Designing a minibinder against a DUF3726 domain protein

The target is a DUF3726 domain-containing protein from Stappiaceae.

Target sequence: MTMSLNEVEALAKKAARGAGYPWGGAEEAAMATRWLCARDIDGCLELAELLVARDGNDYADSAPVLGLSWISRGGWLCPISTGCALSDRAETLNNNVLRIENVRRPILLAPFAATSAQQLKKSLVLSWEGAQIATDGEALRIEGETSVTVATVSIGFQQVFEVPSVQSHSKRAQPDENSRAILERFAHRTYAPATDASRLSGAGAGISDND

Starting binder sequence: MDEDLFEEVKELLREFKEELEKGNDAEEAFETVEEQAEKVIKSSKLKNFYYLERLLKLLMRVAKISIKAGFDPEDALDIVEEFEEEIDFYFELN

A model of the two together, with the target as the first chain:
Amino acid sequence: MTMSLNEVEALAKKAARGAGYPWGGAEEAAMATRWLCARDIDGCLELAELLVARDGNDYADSAPVLGLSWISRGGWLCPISTGCALSDRAETLNNNVLRIENVRRPILLAPFAATSAQQLKKSLVLSWEGAQIATDGEALRIEGETSVTVATVSIGFQQVFEVPSVQSHSKRAQPDENSRAILERFAHRTYAPATDASRLSGAGAGISDND
Amino acid sequence: MDEDLFEEVKELLREFKEELEKGNDAEEAFETVEEQAEKVIKSSKLKNFYYLERLLKLLMRVAKISIKAGFDPEDALDIVEEFEEEIDFYFELN
Repeated sequence: MTMSLNEVEALAKKAARGAGYPWGGAEEAAMATRWLCARDIDGCLELAELLVARDGNDYADSAPVLGLSWISRGGWLCPISTGCALSDRAETLNNNVLRIENVRRPILLAPFAATSAQQLKKSLVLSWEGAQIATDGEALRIEGETSVTVATVSIGFQQVFEVPSVQSHSKRAQPDENSRAILERFAHRTYAPATDASRLSGAGAGISDND
Repeated sequence: MDEDLFEEVKELLREFKEELEKGNDAEEAFETVEEQAEKVIKSSKLKNFYYLERLLKLLMRVAKISIKAGFDPEDALDIVEEFEEEIDFYFELN
């Protein structure tokens, strides 16, 4: 069964909220998931795996400590909080390469790198063992295996001759059935009556934000 | 991170919370700070802070929707405080 990109984004936002992401983090998770799905990458699978791994943990434990390399206090980095930090720091890379250690589901960083590439009008390359990804903001070139549990990621501006290939852009997604069920389970946590989040969603905006 | 930017954002949040704590209608509280919020969001100090800009815009959008949906000032204050916690965390990272 297919979903529209709007349906993917709405489900992803509710699922991230259900897993304990704050308002901004959930919005960013939703946009990142949609961005991957538009390019025929199973963003719903990537998010579902992230949310299962993070469930019950504090958002802060997997957020980056920003040094010469970015590291986690808790052993792995959330790609959403890390991507948010990257969005506001990509310009400072200049000609350096940033090393980001132990990012869970690192393909979820690609949408944030793409946003930075578009805003800075420069191509970015992300790489980890066995994979390389280049983006100019719209196009995405992938070589190697991108769907991995955890990887140390290197990010820098593109310095090779090749440009990203023309990407396909889908208007619908076909998420894995198990991944969709996982996301729906998390999203159902936001349907609880008489909570502040439920009141906000229900008081003229609807509990499911247009489901 | 620009210390002036942090202080401007915290001042905006402080003013918003103060208006809500006065017990005024939440719509009046929002209208009181809305022009200042737009100035902070459009400030050159936010240039290249794309996530922070999106986060501030999200706060204003959620607050506006909540107030129009009839949330009282205490509920609106809770929302602003949730965003403030996330914003404080953002500045601690940077």

All structures and binding changes here are computed by a model that judges predicted interfaces; none is measured.

Design 1. Taking the starting binder as the baseline, what is the expected effect of F49Y and I79K? Prediction: diminished binding. The binder's loop residue Phe49 rests against target Asp88, as does tyrosine. On binder helix 4, Ile79 grazes target Leu200, whereas lysine grazes target Trp23. A charge near these nonpolar groups may be costly, but the contacts change little.

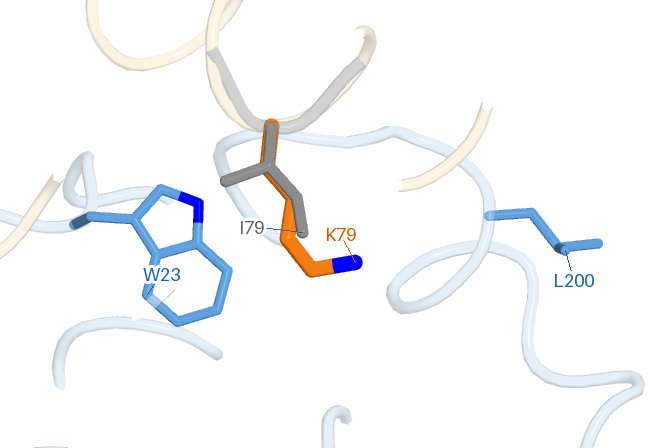
I79K with target Trp23 and Leu200; close-ups show the old side chain in gray, the new in orange and target residues in blue. Dashes in these pictures mark polar contacts in a single prediction; some don't hold up in repeat predictions, and the text doesn't count them.

Design 2. How do A69E and E86F affect binding strength? Prediction: it falls sharply, with no reliable pose. In the baseline, Ala69 on helix 3 brushes target Ala203, and Glu86 on helix 4 hydrogen-bonds to the target backbone at Gly24 and Gly25. Phenylalanine cannot accept such bonds, and glutamate adds bulk and charge at 69; either could be responsible.

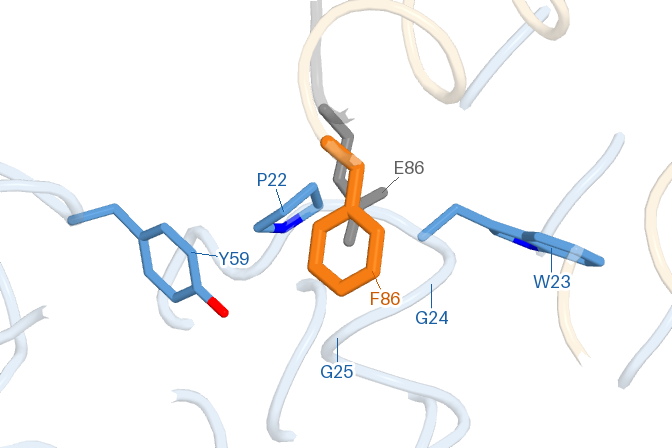
E86F with target Pro22, Trp23, Gly24 and Gly25.

Design 3. Would L58M with S66L be a gain or a loss? Prediction: a large loss. On helix 3, methionine keeps Leu58's packing against target Trp23 and Glu27, while Leu66 presses on target Leu200, which serine only skims. Crowding is possible, but the contacts do not explain so large a drop.

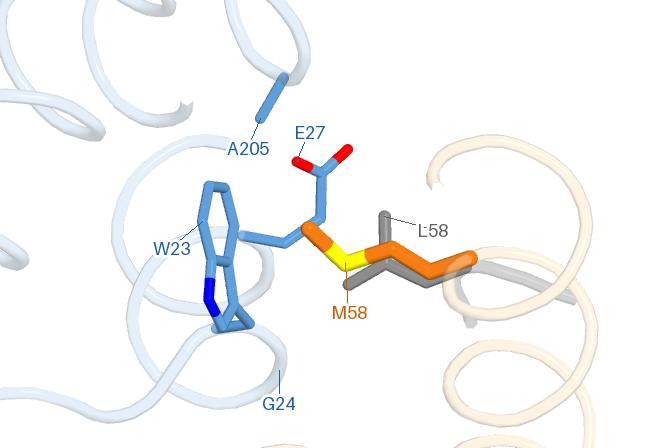
L58M with target Trp23, Gly24, Glu27 and Ala205.

Design 4. What should we expect from F49N, L52N, S66E and F89H? Prediction: greatly weakened binding, and no dependable pose. The baseline's Phe49 and Leu52 backbone meet target Asp88, Ser66 lies near target Leu200, and Phe89 on helix 4 covers target Tyr59, Ala60 and Ala63. All the replacements are more polar, which may undermine packing, though none can be singled out.

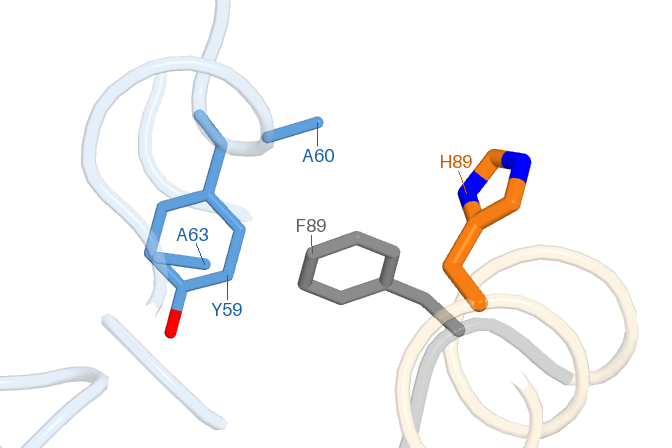
F89H, laid onto the earlier design's pose, with target Tyr59, Ala60 and Ala63.

Design 5. What is the impact of Y50L and E86Q? Prediction: binding strength drops steeply. At position 50 on helix 3, leucine keeps tyrosine's backbone bond to target Asp88 and contact with Gln119, and adds target Thr115. Gln86 bonds to the target backbone at Trp23 and Gly24 instead of Gly24 and Gly25, and binder Glu82 gains a bond to Trp23's backbone. Backbone NH groups at a helix start welcome negative charge, so losing Glu86 is the likelier cause.

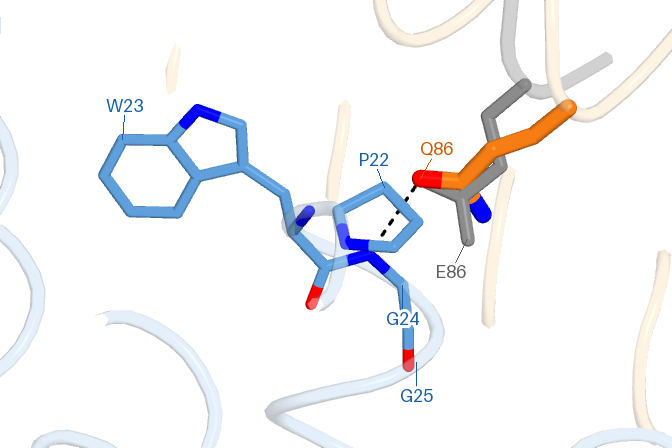
E86Q with target Pro22, Trp23, Gly24 and Gly25.

Design 6. Are V62I and F89Y a gain or a loss? Prediction: a loss. On helix 3, isoleucine packs against target Trp23 just as Val62 does. Tyr89 keeps target Tyr59 and Ala60 but loses Ala63. Its hydroxyl may fit this patch poorly, although the larger residue at 62 could also matter.

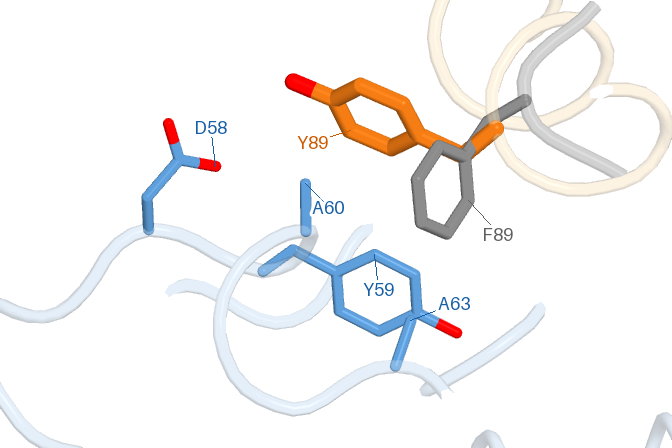
F89Y with target Asp58, Tyr59, Ala60 and Ala63.

Design 7. What effect is expected from D75E and E85A, both on helix 4? Prediction: enhanced binding. Asp75 forms a salt bridge with target Arg199 but sits near the like-charged target Asp196. The longer glutamate keeps the bridge without that close approach, plausibly easing repulsion. Position 85 has no lasting target contact either way, but could contribute indirectly. This design becomes the baseline.

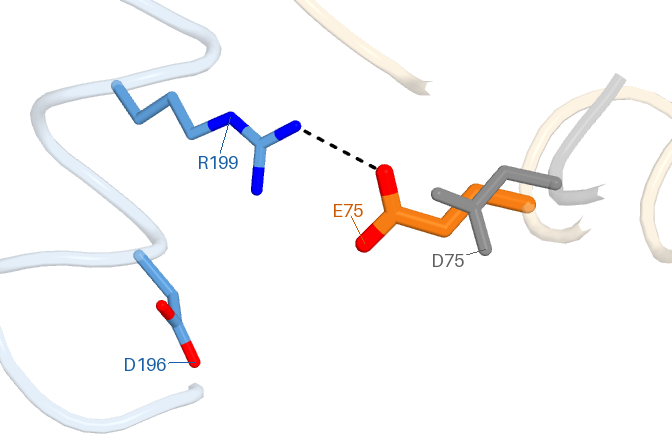
D75E with target Asp196 and Arg199.

Design 8. How does binding strength respond to S43N and Y50V? Prediction: it is essentially unaffected. Loop position 43 stays off the interface. Val50 retains tyrosine's contacts and adds target Thr115, and binder Arg54 reaches target Met31. However, binder Asn48 lets go of target Glu91, and binder Glu82 nears target Asp196's like charge. These changes may cancel, and neither substitution is kept.

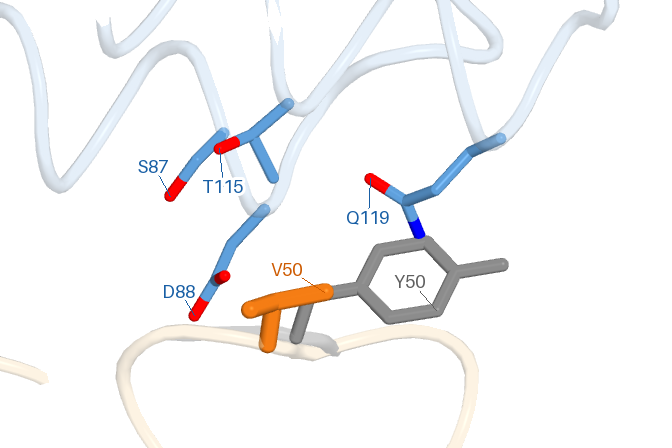
Y50V with target Ser87, Asp88, Thr115 and Gln119.

Design 9. Would E82V with Y90R, both on helix 4, help or hurt? Prediction: a heavy loss, leaving the pose uncertain. Baseline Glu82 pairs with target Arg17 and both bonds to and packs against target Trp23; valine cannot supply the polar interactions. Arginine might seem suited to target Asp88, but it removes the Tyr90 ring that lies on and bonds to that residue. Either change could be at fault.

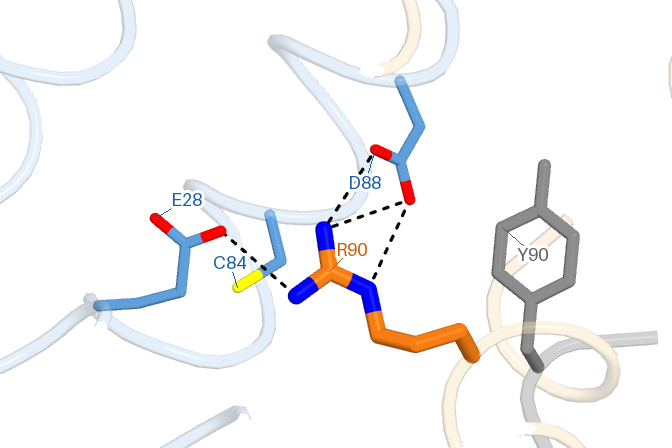
Y90R with target Glu28, Cys84 and Asp88.

Design 10. What is the expected effect of I65V and Y90H? Prediction: little or none. Ile65 on helix 3 contacts target Ala205 and Gly206, while valine merely brushes Leu200. His90 preserves tyrosine's packing and hydrogen bond with target Asp88 and adds a backbone bond to target Arg89. Another polar ring apparently serves here. The baseline stands.

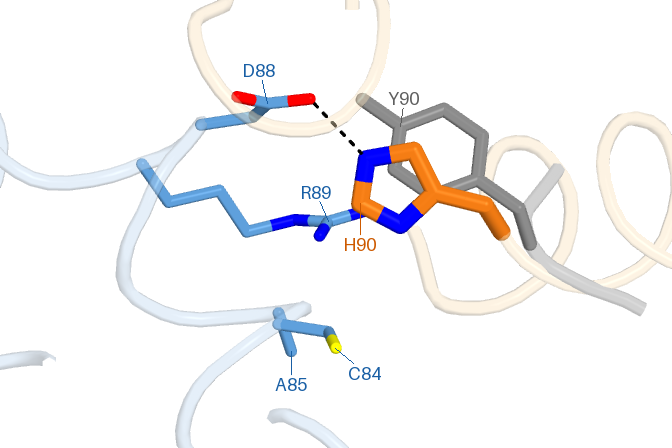
Y90H with target Cys84, Ala85, Asp88 and Arg89.

Design 11. What do Y50V and I65E do to binding strength? Prediction: it stays about the same. Val50 again adds target Thr115, and binder Asn48 gains a bond to target Gln119 while losing its packing on Glu91. Glu65 gives up target Ala205 and Gly206 and hardly reaches Leu200, suggesting that this packing matters little. Neither substitution is retained.

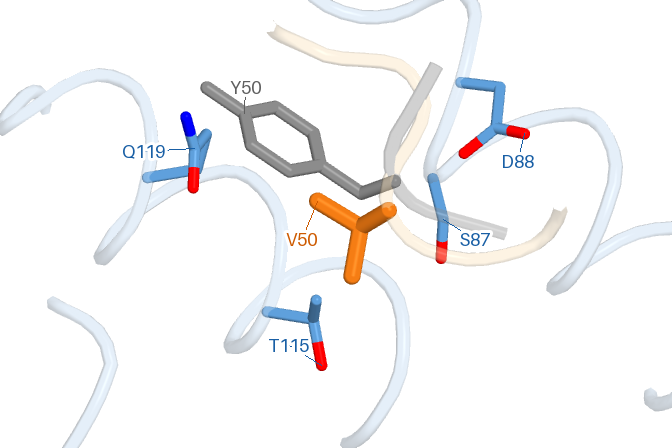
Y50V with target Ser87, Asp88, Thr115 and Gln119.

Design 12. Do S43N, N48P, Y50V and N94D add up to a gain or a loss? Prediction: a gain. Pro48 trades asparagine's contacts with target Glu91 for a backbone bond to target Gln119, and may stiffen the loop. Terminal Asp94 turns a hydrogen bond with target Arg89 into a salt bridge. Val50 adds target Thr115, while binder Tyr51 and Arg54 pick up target Gly24 and Met31 respectively. Asn43 stays off the interface. Since S43N with Y50V is neutral in design 8, N48P or N94D probably contributes. All four enter the baseline.

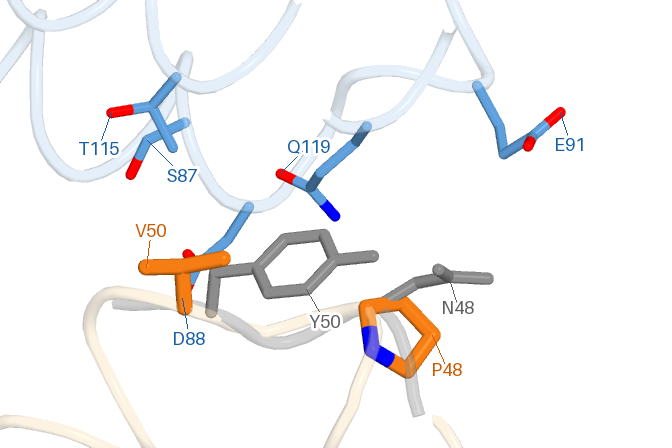
Y50V and N48P with target Ser87, Asp88, Glu91, Thr115 and Gln119.

Design 13. What should F49L, L58F, I65V and F71E do to binding? Prediction: diminish it greatly. Leu49 and Phe58 keep their predecessors' partners, while Val65 slips off target Ala205. Loop residue Phe71 lies on target Asp196, Arg199 and Leu200; glutamate holds none of them, perhaps repelled by Asp196. The binder also loses Glu75's salt bridge, Pro48's bond and Tyr51's contact with target Gly24. F71E is a plausible but unproven cause.

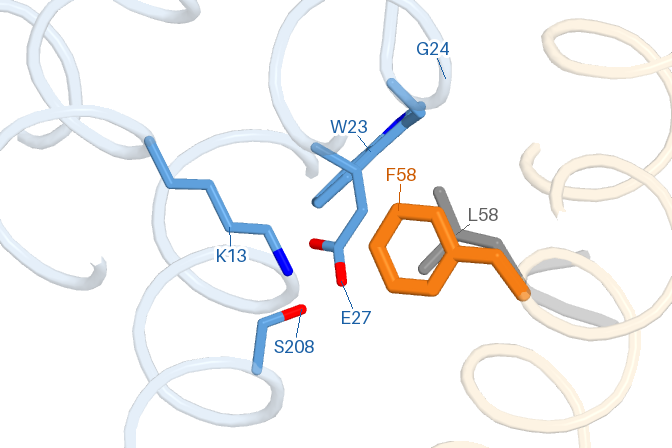
L58F with target Lys13, Trp23, Gly24, Glu27 and Ser208.

Design 14. What is the impact of L52F and E53R on helix 3? Prediction: binding strength barely moves. Position 52 bonds to target Asp88 through its backbone, which phenylalanine preserves, and position 53 has no persistent target contact with either charge. Binder Ile65 leaves target Ala205 at little apparent cost. The baseline is unchanged.

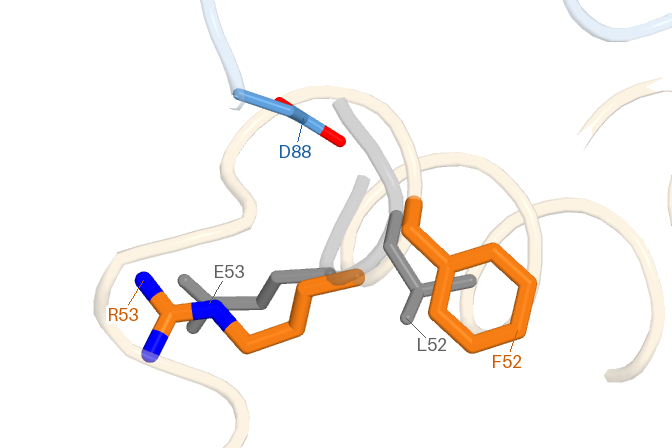
L52F and E53R with target Asp88.

Design 15. Would Y51W, R61H, E75Q and F83V be a gain or a loss? Prediction: a large loss, and the pose shifts. On helix 3, Trp51 still packs on target Glu28 and Cys84 but lacks tyrosine's backbone bond to target Asp88. His61 and Gln75 give up the salt bridges to target Glu27 and Arg199 respectively, and Val83 scarcely reaches target Trp23, which phenylalanine packs against. Binder Tyr90 moves from target Asp88 to Tyr59 and Ser81. The damage may well be cumulative.

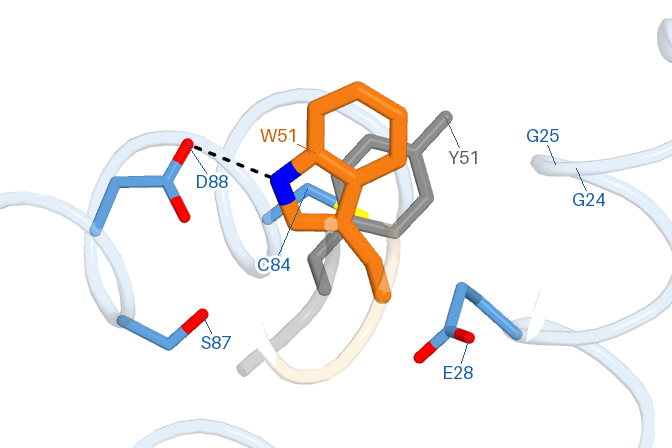
Y51W with target Gly24, Gly25, Glu28, Cys84, Ser87 and Asp88.

Design 16. What is expected of P48R, I65V, Y90D and D94Q? Prediction: much weaker binding, with no trustworthy pose. Asp90 would replace a ring with a negative charge beside target Asp88, Gln94 cannot form a salt bridge with target Arg89, and Arg48 removes the proline whose backbone bonds to target Gln119. I65V, tolerated in design 10, is the least likely cause.

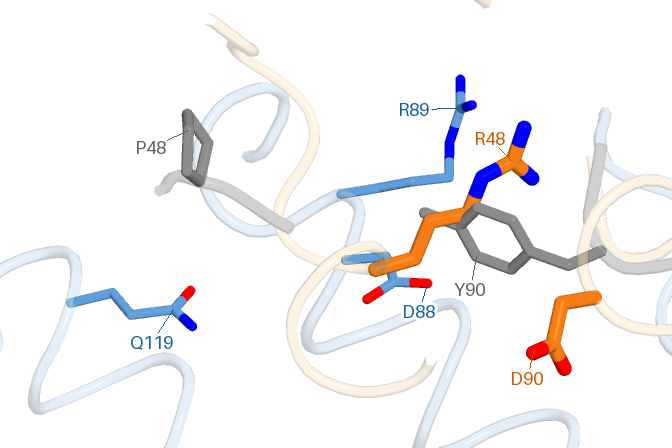
Y90D and P48R with target Asp88, Arg89 and Gln119.

Design 17. How do E21R and L52F affect binding strength? Prediction: it is practically unchanged. Position 21 on helix 1 makes no stable target contact with either charge, and Phe52 again keeps the backbone bond to target Asp88. Neither is carried forward.

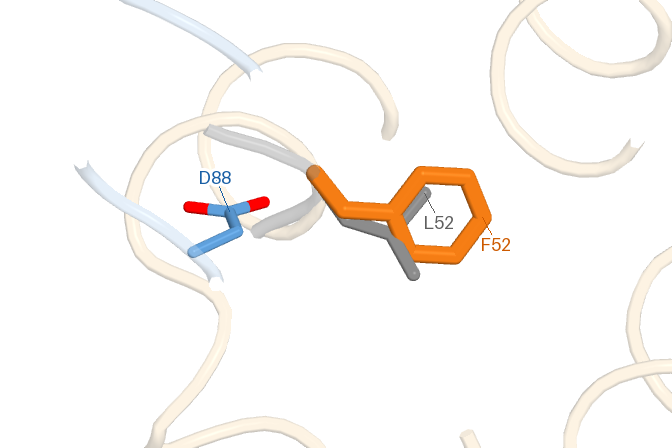
L52F with target Asp88.

Design 18. Are V40I and F49Y a gain or a loss? Prediction: neither. Position 40 on helix 2 remains off the interface, and Tyr49 rests on target Asp88 as phenylalanine does. This points toward I79K as the liability in design 1, although the baseline differs. Neither substitution is kept.

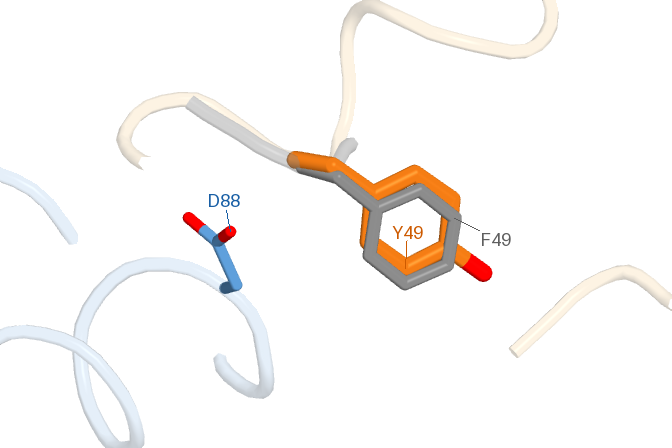
F49Y with target Asp88.

The best design overall is design 12, carrying S43N, N48P, Y50V, D75E, E85A and N94D. It is predicted to bind better than the starting binder, with a confidently modelled interface.

Final binder sequence: MDEDLFEEVKELLREFKEELEKGNDAEEAFETVEEQAEKVIKNSKLKPFVYLERLLKLLMRVAKISIKAGFDPEEALDIVEEFEAEIDFYFELD

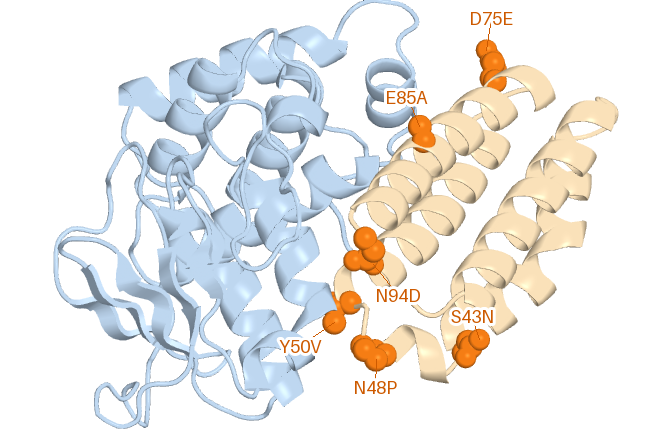
The final complex, with the target pale blue, the binder pale orange and side chains that differ from the start as orange spheres.

What does this target want? The predictions favor nonpolar cover for target Trp23 from binder Leu58, Val62 and Phe83, with binder Glu82 bridging to target Arg17 and Glu86 accepting bonds from the nearby target backbone. Target Asp88 takes backbone bonds from binder positions 50 to 52 and suits a polar ring, tyrosine or histidine, at 90. The best design also keeps phenylalanines at 71 and 89 and proline at 48, and matches charges: binder Arg54, Arg61, Glu75 and Asp94 meet target Glu28, Glu27, Arg199 and Arg89 respectively.

Binder positions 49, 50, 52 and 65 accept some variation. The predictions argue against removing the acids at 82 and 86, putting a charged residue at 71, 79 or 90, enlarging 66, or making 89 more polar. Because substitutions always come in groups, each of these preferences remains an inference.